The surface covered by this antibody Fv was a helical face of a MarR-family regulatory protein from Corynebacterium, where aliphatic side chains lay among charged and polar ones. All structures and outcomes here were computed, with each verdict resting on a predicted interface and none on a measurement.

Target: MSPNLGCMTPEIPADLLHSPTFQAERIRKCLRDGSEEVLSRYSVRMREYWILGFVAGVEPPTQVAIAAALGVDPSDMVRLIDSVESRGWVRRELDPRDRRRHLVHITDSGRALYEELSVLVAQSEAQVLAAAGDVATAQAMLRRLANQLVFGV

Starting Fv: VH: EVQLVESGGDLVKPGGSLKLSCAASGFSIKGKWMSWVRQTPDKRLEWVATITGIVSFTYYPDSVKGRFTISRDNAKNTLYLQMSSLKSEDSAMYYCARFAGPAKLYLEYWGQGTLVTVSA VL: DIVMTQSPSSLTVTAGEKVTMSCTSSQSLYLAGLDKTALTWYQQKPGQPPKVLIYWASNRASGVPDRFTGSGSGTDFTLTISSVQAEDLAVYYCQNDFLSSETFGGGTKLELK

Computed backbone of the complex, before any changes:
Amino acid sequence: MSPNLGCMTPEIPADLLHSPTFQAERIRKCLRDGSEEVLSRYSVRMREYWILGFVAGVEPPTQVAIAAALGVDPSDMVRLIDSVESRGWVRRELDPRDRRRHLVHITDSGRALYEELSVLVAQSEAQVLAAAGDVATAQAMLRRLANQLVFGV
Amino acid sequence: EVQLVESGGDLVKPGGSLKLSCAASGFSIKGKWMSWVRQTPDKRLEWVATITGIVSFTYYPDSVKGRFTISRDNAKNTLYLQMSSLKSEDSAMYYCARFAGPAKLYLEYWGQGTLVTVSA
Amino acid sequence: DIVMTQSPSSLTVTAGEKVTMSCTSSQSLYLAGLDKTALTWYQQKPGQPPKVLIYWASNRASGVPDRFTGSGSGTDFTLTISSVQAEDLAVYYCQNDFLSSETFGGGTKLELK
């Protein structure tokens, strides 16, 4: 039987089943468990993966901007950037406009890794969400909720 | 010039084993996503196995899972398909193929195939 | 496994005619994380291995004539040849690109009168 091995649960009381708090936590767990299975094969932590996605963008962000976007305190952010830099996936450069800050650049090896991981993660997410029936509507709703409640856009 | 040359196809009895090879030239298989696809006598295409690039995740359809193993040897630039517990339904032309890349999930280069016949 | 169903199984047409063939999947092929639809069309001419025509449901591969058009989304997909040429005699296959179920349709054979 069935994929979603970490997502199957015993019968759940109706009050919890209908609670948005409980629903969101169980959905988060299903998506995260699938993504972490992929990432662990590369020895990549979820926050390291998100950093690679952030720095793969058009302009190199500051370390401060990454920390703000991911909701990570400054000391944890330093350790995470140290980790991905030591593995050769990013490099830091002093911001020429403000020497108190670092710009974070993705390397060729970091970009290659991110491109592969993003496909594998997207496939895992699609597999988890396939049970929704109308996947496009479910994904649009999740995006709208995240934009309104989390990202303020 | 990118080339994929399959070998190792043979006539075998049900329950037997074979190991197919796919020698690559014109590119390095290290870091490349690759597949085996078979074409049965009635011309149906059946996906058989995929191996991903940097981390070698492997994927199989239920029909061969547990019986077939895809692997690679980067030093020899060769992809393999180890087949066991062969059934008459496994009779087909076996193609080796390479994906265009992780951002392009299609099989861009194909070999000419190696024939496997499973018959009592 | 995802079931891919192609129709019709064969078509016989006159050169210059417009041809449409369909492919359906048993589940959505949309990958939200990439904003892509994981469907590929292949052409296989007699005695040759398959050759890609269309990837991501609607993108023509390099060197593919513009008379070939892929369309559709979700679970329903169409390959159209706007004006069939003699060299288009082939079997056409769709494939879903989900890594856990990279299955093919049964094919549509195109024949010319």
């Amino acid at each position: 039987m069935s994929p979603n091995l970490g997502c199957m649960t015993p019968e759940i009381p109706a009050d919890l089943l209908h609670s948005p708090t409980f629903q969101a936590e169980r959905i988060r767990k299903c998506l995260r468990d699938g993504s972490e299975e992929v990432l662990s094969r590369y020895s990549v932590r979820m926050r390291e993966y998100w950093i690679l996605g952030f720095v793969a963008g058009v302009e190199p962000p500051t370390q401060v901007a990454i920390a703000a976007a991911l909701g990570v305190d400054p000391s944890d952010m330093v350790r995470l950037i140290d980790s991905v830099e030591s593995r050769g996936w990013v490099r830091r450069e002093l911001d020429p406009r403000d020497r108190r800050r670092h710009l974070v650049h993705i390397t060729d090896s970091g970009r290659a890794l991110y491109e592969e991981l993003s496909v594998l993660v997207a496939q895992s997410e699609a597999q988890v969400l396939a049970a929704a029936g109308d996947v496009a509507t479910a994904q649009a709703m999740l995006r709208r909720l995240a934009n309104q409640l989390v990202f303020g856009v | 010039e990118v080339q994929l040359v399959e070998s190792g196809g043979d006539l075998v009895k049900p329950g037997g084993s074979l190991k197919l090879s796919c020698a690559a030239s014109g590119f390095s298989i290290k870091g490349k996503w690759m597949s085996w696809v078979r074409q049965t006598p009635d011309k149906r295409l059946e996906w058989v196995a995929t191996i991903t690039g940097i981390v070698s995740f492997t994927y199989y359809p239920d029909s061969v899972k547990g019986r077939f193993t895809i692997s690679r040897d980067n030093a020899k630039n060769t992809l393999y398909l180890q087949m066991s517990s062969l059934k008459s339904e496994d009779s087909a032309m076996y193609y080796c193929a390479r994906f265009a890349g992780p951002a392009k999930l299609y099989l861009e280069y194909w070999g000419q195939g190696t024939l496997v016949t499973v018959s009592a | 496994d995802i079931v891919m169903t192609q129709s019709p199984s064969s078509l016989t047409v006159t050169a210059g005619e417009k041809v449409t063939m369909s492919c359906t999947s048993s589940q959505s092929l949309y990958l939200a994380g990439l904003d892509k639809t994981a469907l590929t069309w292949y052409q296989q001419k007699p005695g040759q291995p398959p050759k890609v025509l269309i990837y991501w449901a609607s993108n023509r591969a390099s060197g593919v004539p513009d008379r070939f058009t892929g369309s559709g989304s979700g679970t329903d997909f169409t390959l159209t040849i706007s004006s069939v040429q003699a060299e288009d005699l082939a079997v056409y296959y769709c494939q879903n690109d989900f890594l856990s179920s990279e299955t093919f349709g049964g094919g549509t054979k195109l024949e010319l009168k």

Numbering is sequential along each chain, and residues without a VH or VL label belong to the target. Initially, VH Trp33 hydrogen-bonded to Glu116 and lay against it, Val119 and Leu120, while CDR-H2 reached Arg41 and Tyr42. The VL loops gathered around Gln123 and extended to Gln139. Each mutant was made from, and compared with, the best design so far, called the incumbent.

## Mutant 1

VH Trp33Tyr/Gly53Tyr with VL Phe98Thr ranked far worse. The replacements removed the indole spanning Glu116, Val119 and Leu120, added bulk beside Glu116, and took a ring off Ala126. No reliable pose emerged to show which mattered.

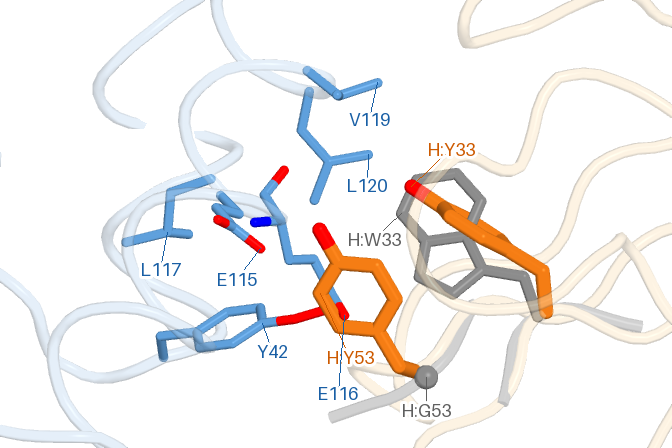
VH Trp33Tyr/Gly53Tyr overlaid on the earlier pose near Glu116 and Val119, with old side chains gray, new ones orange and target residues blue. The close-ups each come from a single predicted structure, whose polar contacts are dashed; the text follows the consensus of the predictions, so the two can differ.

## Mutant 2

VH Trp33His/Ile54Tyr with VL Leu31Thr was a far poorer predicted binder. The original residues had touched Val119, Tyr42 and Gln123, respectively. Histidine and threonine offered less nonpolar surface, a possible cause, but the new complex was too uncertain to interpret.

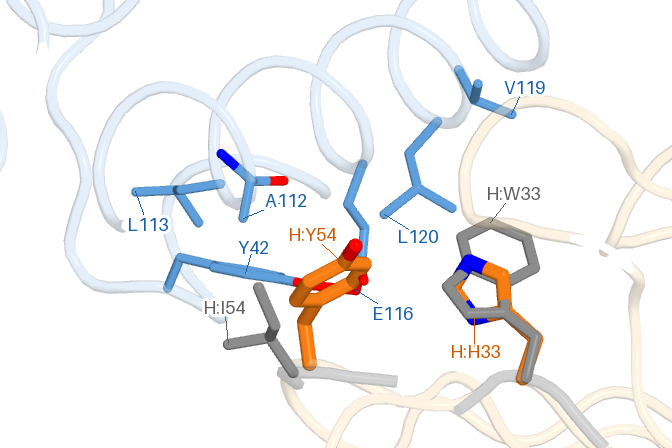
VH Trp33His/Ile54Tyr overlaid on the earlier pose near Tyr42 and Glu116.

## Mutant 3

With VH Gly53Lys/Phe57Val and VL Ala32His/Asp97Gln, the modelled interface deteriorated sharply. VH Phe57 had rested against Val38, Arg41 and Leu120, and the other sites bordered Glu116, Gln139 and Gln123. Without a dependable pose, the cause remained open.

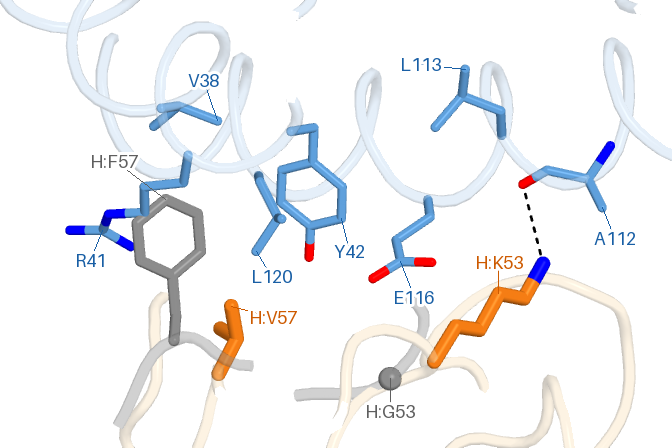
VH Gly53Lys/Phe57Val near Val38, Arg41 and Glu116.

## Mutant 4

VH Ile54Pro/Phe57Ile with VL Asp97Tyr ranked better and became the incumbent. The pose shifted: VH Pro54 kept Tyr42 but gave up Leu113 and a backbone hydrogen bond to Glu116, while VH Ile57 retained only Arg41. VL Tyr97 preserved the backbone bond to Gln123. These contacts did not explain the gain, although proline may have stiffened the loop.

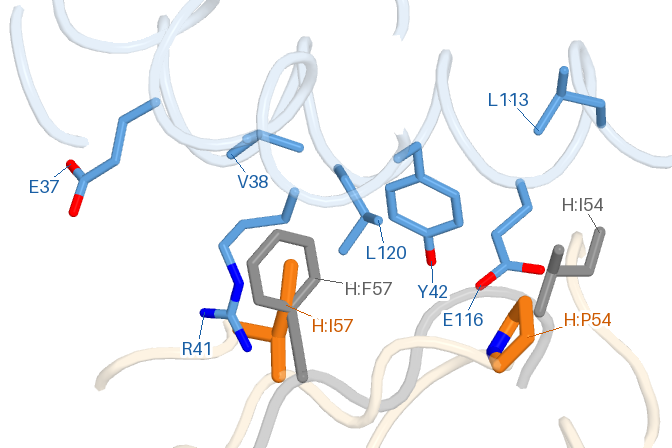
VH Ile54Pro/Phe57Ile near Arg41 and Tyr42.

## Mutant 5

VH Ile57Leu/Leu105Asp with VL Ala32Trp/Gly33Pro was predicted to impair binding severely, and could not be placed reliably. Aspartate put a charge where VH Leu105 had met nonpolar Val119, and the VL replacements may have crowded Gln139 or distorted CDR-L1.

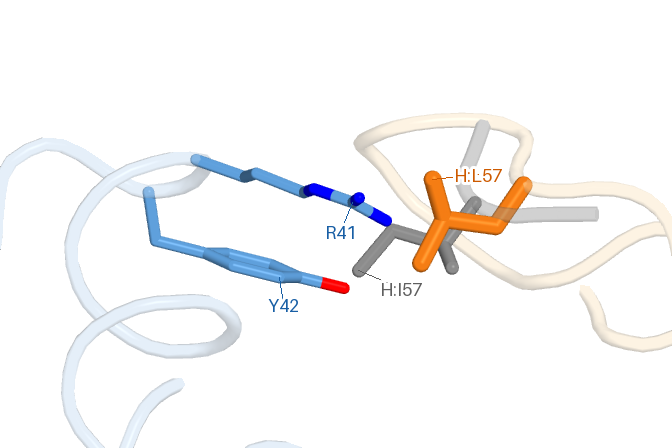
VH Ile57Leu beside Arg41 and Tyr42.

## Mutant 6

VL Ser28Asn/Leu34Met/Tyr97Phe was predicted to bind more weakly. VL Met34 held Val119 and Ala122 but lost Ser118, and VH Pro54 left Tyr42. New contacts elsewhere with Gln127 and Gln139 apparently did not compensate.

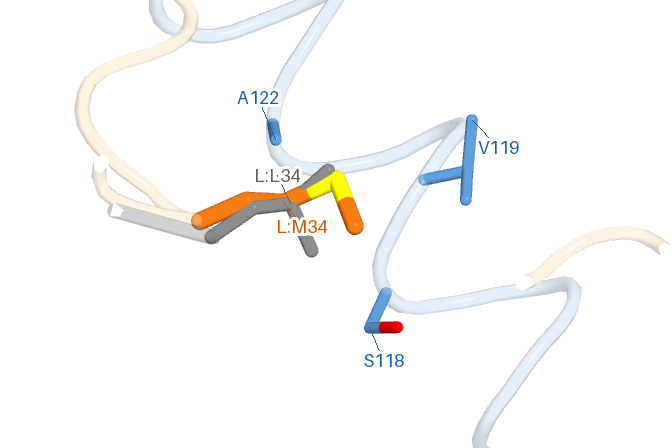
VL Leu34Met beside Ser118, Val119 and Ala122.

## Mutant 7

VH Lys30Ser with VL Thr37Asn/Tyr97Leu ranked about the same and was not retained. The first two sites made no steady contact before or after. VL Leu97 still bonded to Gln123 through its backbone, which needed no aromatic ring.

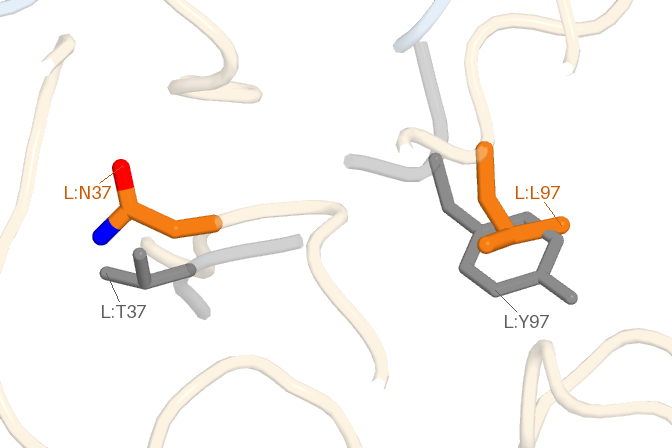
VL Thr37Asn/Tyr97Leu, with no target residue near enough to draw.

## Mutant 8

The combination of VH Ala103Arg and VL Ala32Pro/Tyr97Leu improved the modelled interface and became the incumbent. Where alanine had made no lasting contact, the long VH Arg103 lay along Glu115 and Val119 and hydrogen-bonded to Ser118. VL Pro32 kept Gln139 and added nonpolar Ala126 and Val135. Those additions plausibly outweighed the withdrawal of VH Leu105 from Val119, though neither was tested alone.

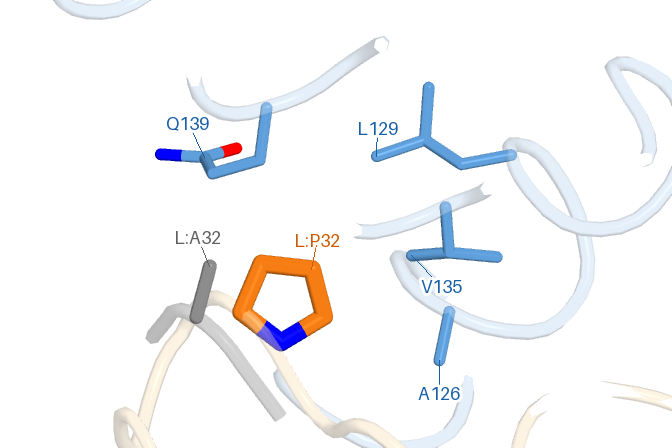
VL Ala32Pro among Ala126, Val135 and Gln139.

## Mutant 9

VH Arg103Asp with VL Leu31Tyr/Phe98Val/Leu99Pro ranked far worse and gave no trustworthy pose. Aspartate may have repelled Glu115, while proline, lacking an amide hydrogen, may have disrupted the backbone bond between VL Leu99 and Gln123.

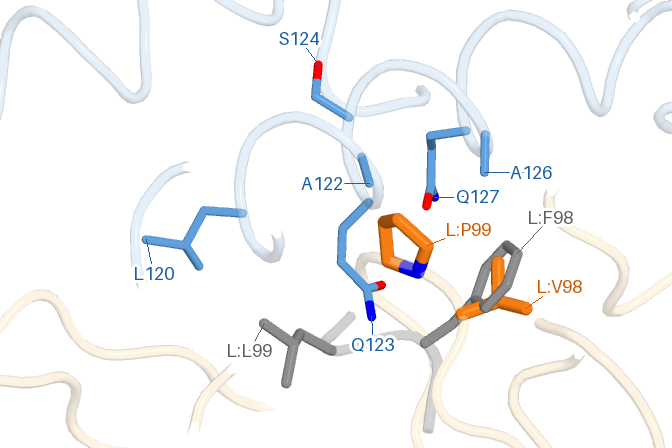
VL Phe98Val/Leu99Pro overlaid on the earlier pose near Gln123 and Ala126.

## Mutant 10

VH Gly53Leu/Pro102Ala with VL Leu31Thr was a poorer predicted binder. VH Leu53 reached Tyr42 and Leu113 but lost glycine's backbone bond to Glu116. Although the other replacements also added contacts, VH Trp33 lost its Glu116 hydrogen bond and its hold on Val119 and Leu120, probably a costly exchange.

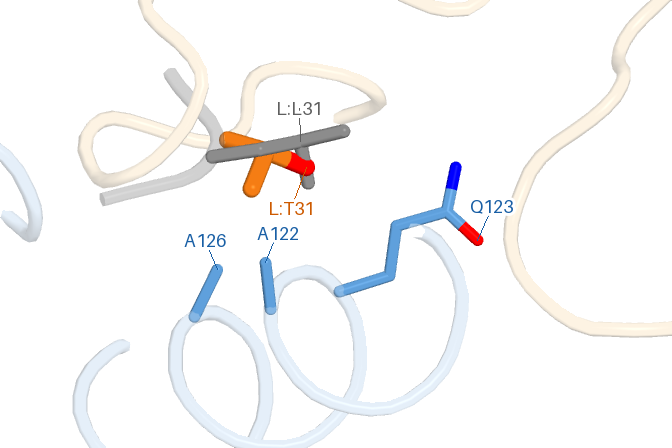
VL Leu31Thr beside Ala122 and Gln123.

## Mutant 11

VH Lys30Ser/Thr52Ile/Ser56Asp with VL Asn59Thr was predicted to bind more tightly and became the incumbent. VH Thr52 had only grazed Glu116, whereas isoleucine settled against Leu120, a suitable hydrophobic partner. VL Phe98 also gained Gln127. The other replacements made no steady contact, so VH Ile52 was the likeliest contributor, though it was not isolated.

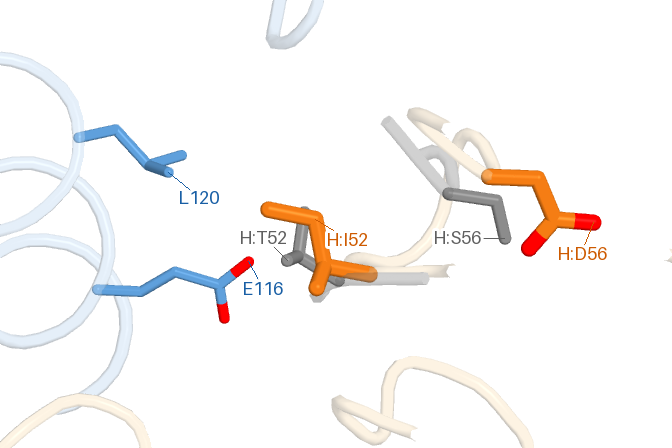
VH Thr52Ile/Ser56Asp with Glu116 and Leu120.

## Mutant 12

With VH Trp33Arg/Pro102Glu/Arg103Tyr, the modelled interface deteriorated greatly. VH Arg33 abandoned the tryptophan's patch and bonded to Gln123, which lost its backbone bond with VL Leu99. VH Glu102 lay by Ala112 and the like-charged Glu115, and VH Tyr103 lost arginine's hydrogen bonds to Ser118 and the Glu115 backbone. Each change could have contributed.

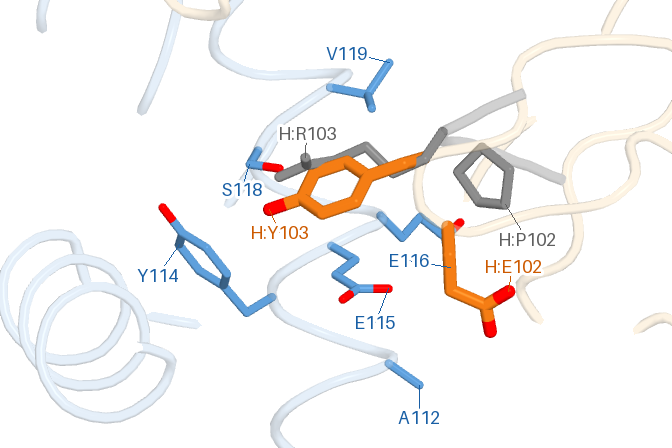
VH Pro102Glu/Arg103Tyr near Glu115, Glu116 and Ser118.

## Mutant 13

VH Leu105Ile with VL Gln27Ile/Leu31Ser ranked worse. The first two sites remained marginal contacts. VL Ser31 traded leucine's packing against Ala122 and Gln123 for a hydrogen bond to the Ala122 backbone, perhaps an inadequate substitute, and VL Phe98 lost Gln127.

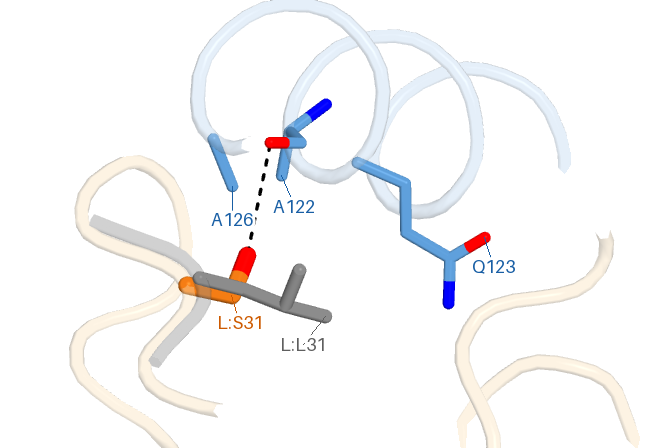
VL Leu31Ser beside Ala122 and Gln123.

## Mutant 14

VH Pro54Phe with VL Tyr30Lys/Leu97Ile was predicted to impair binding. The three sites lost, respectively, Tyr42, Ala136 and the backbone bond to Gln123. Aspartate, tyrosine, phenylalanine and leucine had all supported that bond, so isoleucine's branching near the backbone may have disturbed it.

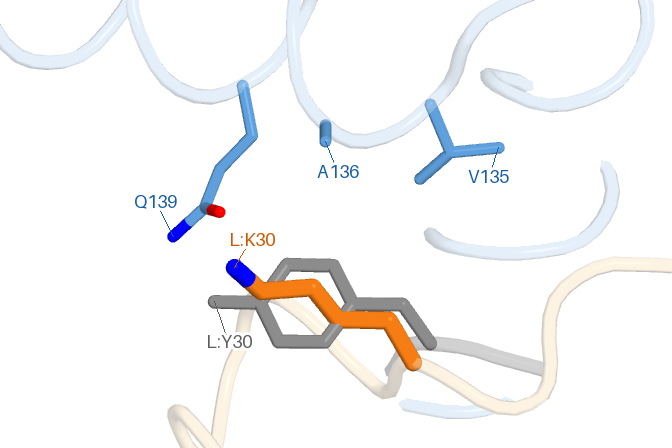
VL Tyr30Lys near Ala136 and Gln139.

## Mutant 15

VH Val55Ile/Leu105Trp with VL Leu31Phe/Phe98Arg was a much poorer predicted binder. The enlarged hydrophobic residues all gained contacts, but VL Arg98 merely brushed Ala126 and Gln127, where phenylalanine had rested. Hydrogen bonds from VL Leu97 to Gln123 and VL Ser100 to Gln127 vanished, suggesting that extra packing could not offset a loosened CDR-L3.

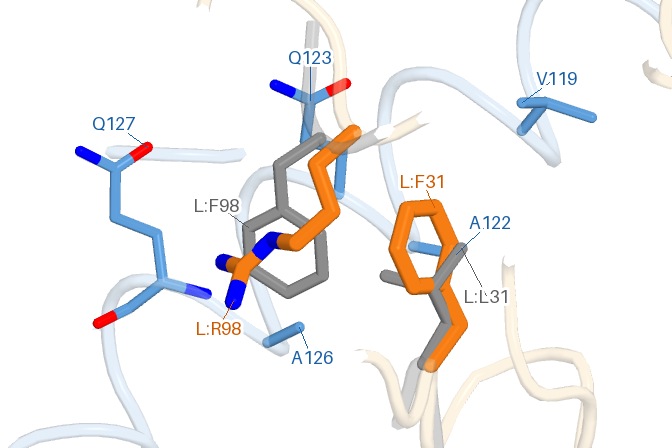
VL Leu31Phe/Phe98Arg near Gln123, Ala126 and Gln127.

## Mutant 16

VH Gly53Asp with VL Ser28Val/Pro32Tyr was predicted to bind more weakly. VL Tyr32 kept Gln139 and reached Arg143 but left Ala126 and Val135, perhaps being too large for proline's niche. VH Asp53 brought a negative charge near Glu116, and VH Ile52 lost Leu120.

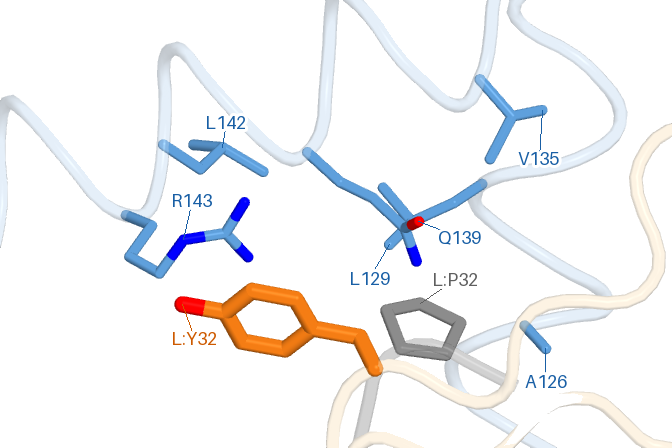
VL Pro32Tyr near Val135, Gln139 and Arg143.

## Mutant 17

VH Leu105Phe with VL Leu34Trp/Ser100Val ranked far worse. Valine lacked the hydroxyl of VL Ser100, and the hydrogen bond to Gln127 disappeared, while VL Trp34 lost Ser118. Closer contact between VH Phe105 and Gln123 apparently did not make up for these losses.

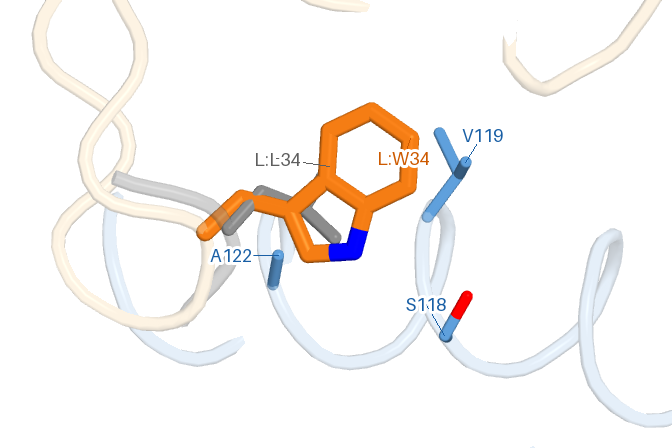
VL Leu34Trp beside Ser118, Val119 and Ala122.

## The resulting design

Mutant 11 was the best overall and ranked far better than the start, with a confidently predicted interface. It carried VH Lys30Ser/Thr52Ile/Ile54Pro/Ser56Asp/Phe57Ile/Ala103Arg and VL Ala32Pro/Asn59Thr/Asp97Leu.

Final Fv: VH: EVQLVESGGDLVKPGGSLKLSCAASGFSISGKWMSWVRQTPDKRLEWVATIIGPVDITYYPDSVKGRFTISRDNAKNTLYLQMSSLKSEDSAMYYCARFAGPRKLYLEYWGQGTLVTVSA VL: DIVMTQSPSSLTVTAGEKVTMSCTSSQSLYLPGLDKTALTWYQQKPGQPPKVLIYWASTRASGVPDRFTGSGSGTDFTLTISSVQAEDLAVYYCQNLFLSSETFGGGTKLELK

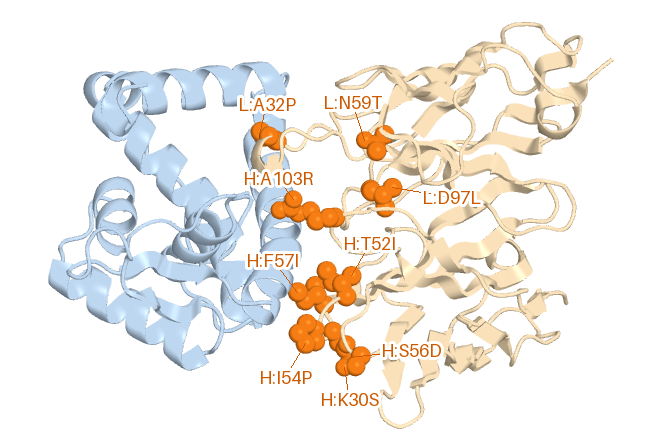
The final complex, with the target pale blue, the Fv pale orange and side chains differing from the start as orange spheres.

Because replacements always came in groups, preferences at single positions remained inferences. In VH, the predictions favored side chains that combined packing with hydrogen bonding: VH Trp33 over Glu116, Val119 and Leu120, and VH Arg103 at Glu115 and Ser118. Compact nonpolar residues supported them, with VH Ile52 on Leu120, VH Pro54 on Tyr42, and VH Val55 and VH Ile57 against Arg41.

In VL, they favored leucines at positions 31 and 34 around Ala122, proline at 32 between Ala126 and Val135, and phenylalanine at 98 over Ala126 and Gln127. The polar links came from the backbones of VL Leu97 and VL Leu99 to Gln123, and from VL Ser100 to Gln127.

The predictions disfavored combinations that replaced VH Trp33, VH Gly53 or VH Leu105, put acidic residues beside Glu115 or Glu116, or gained aromatic bulk at the expense of existing hydrogen bonds.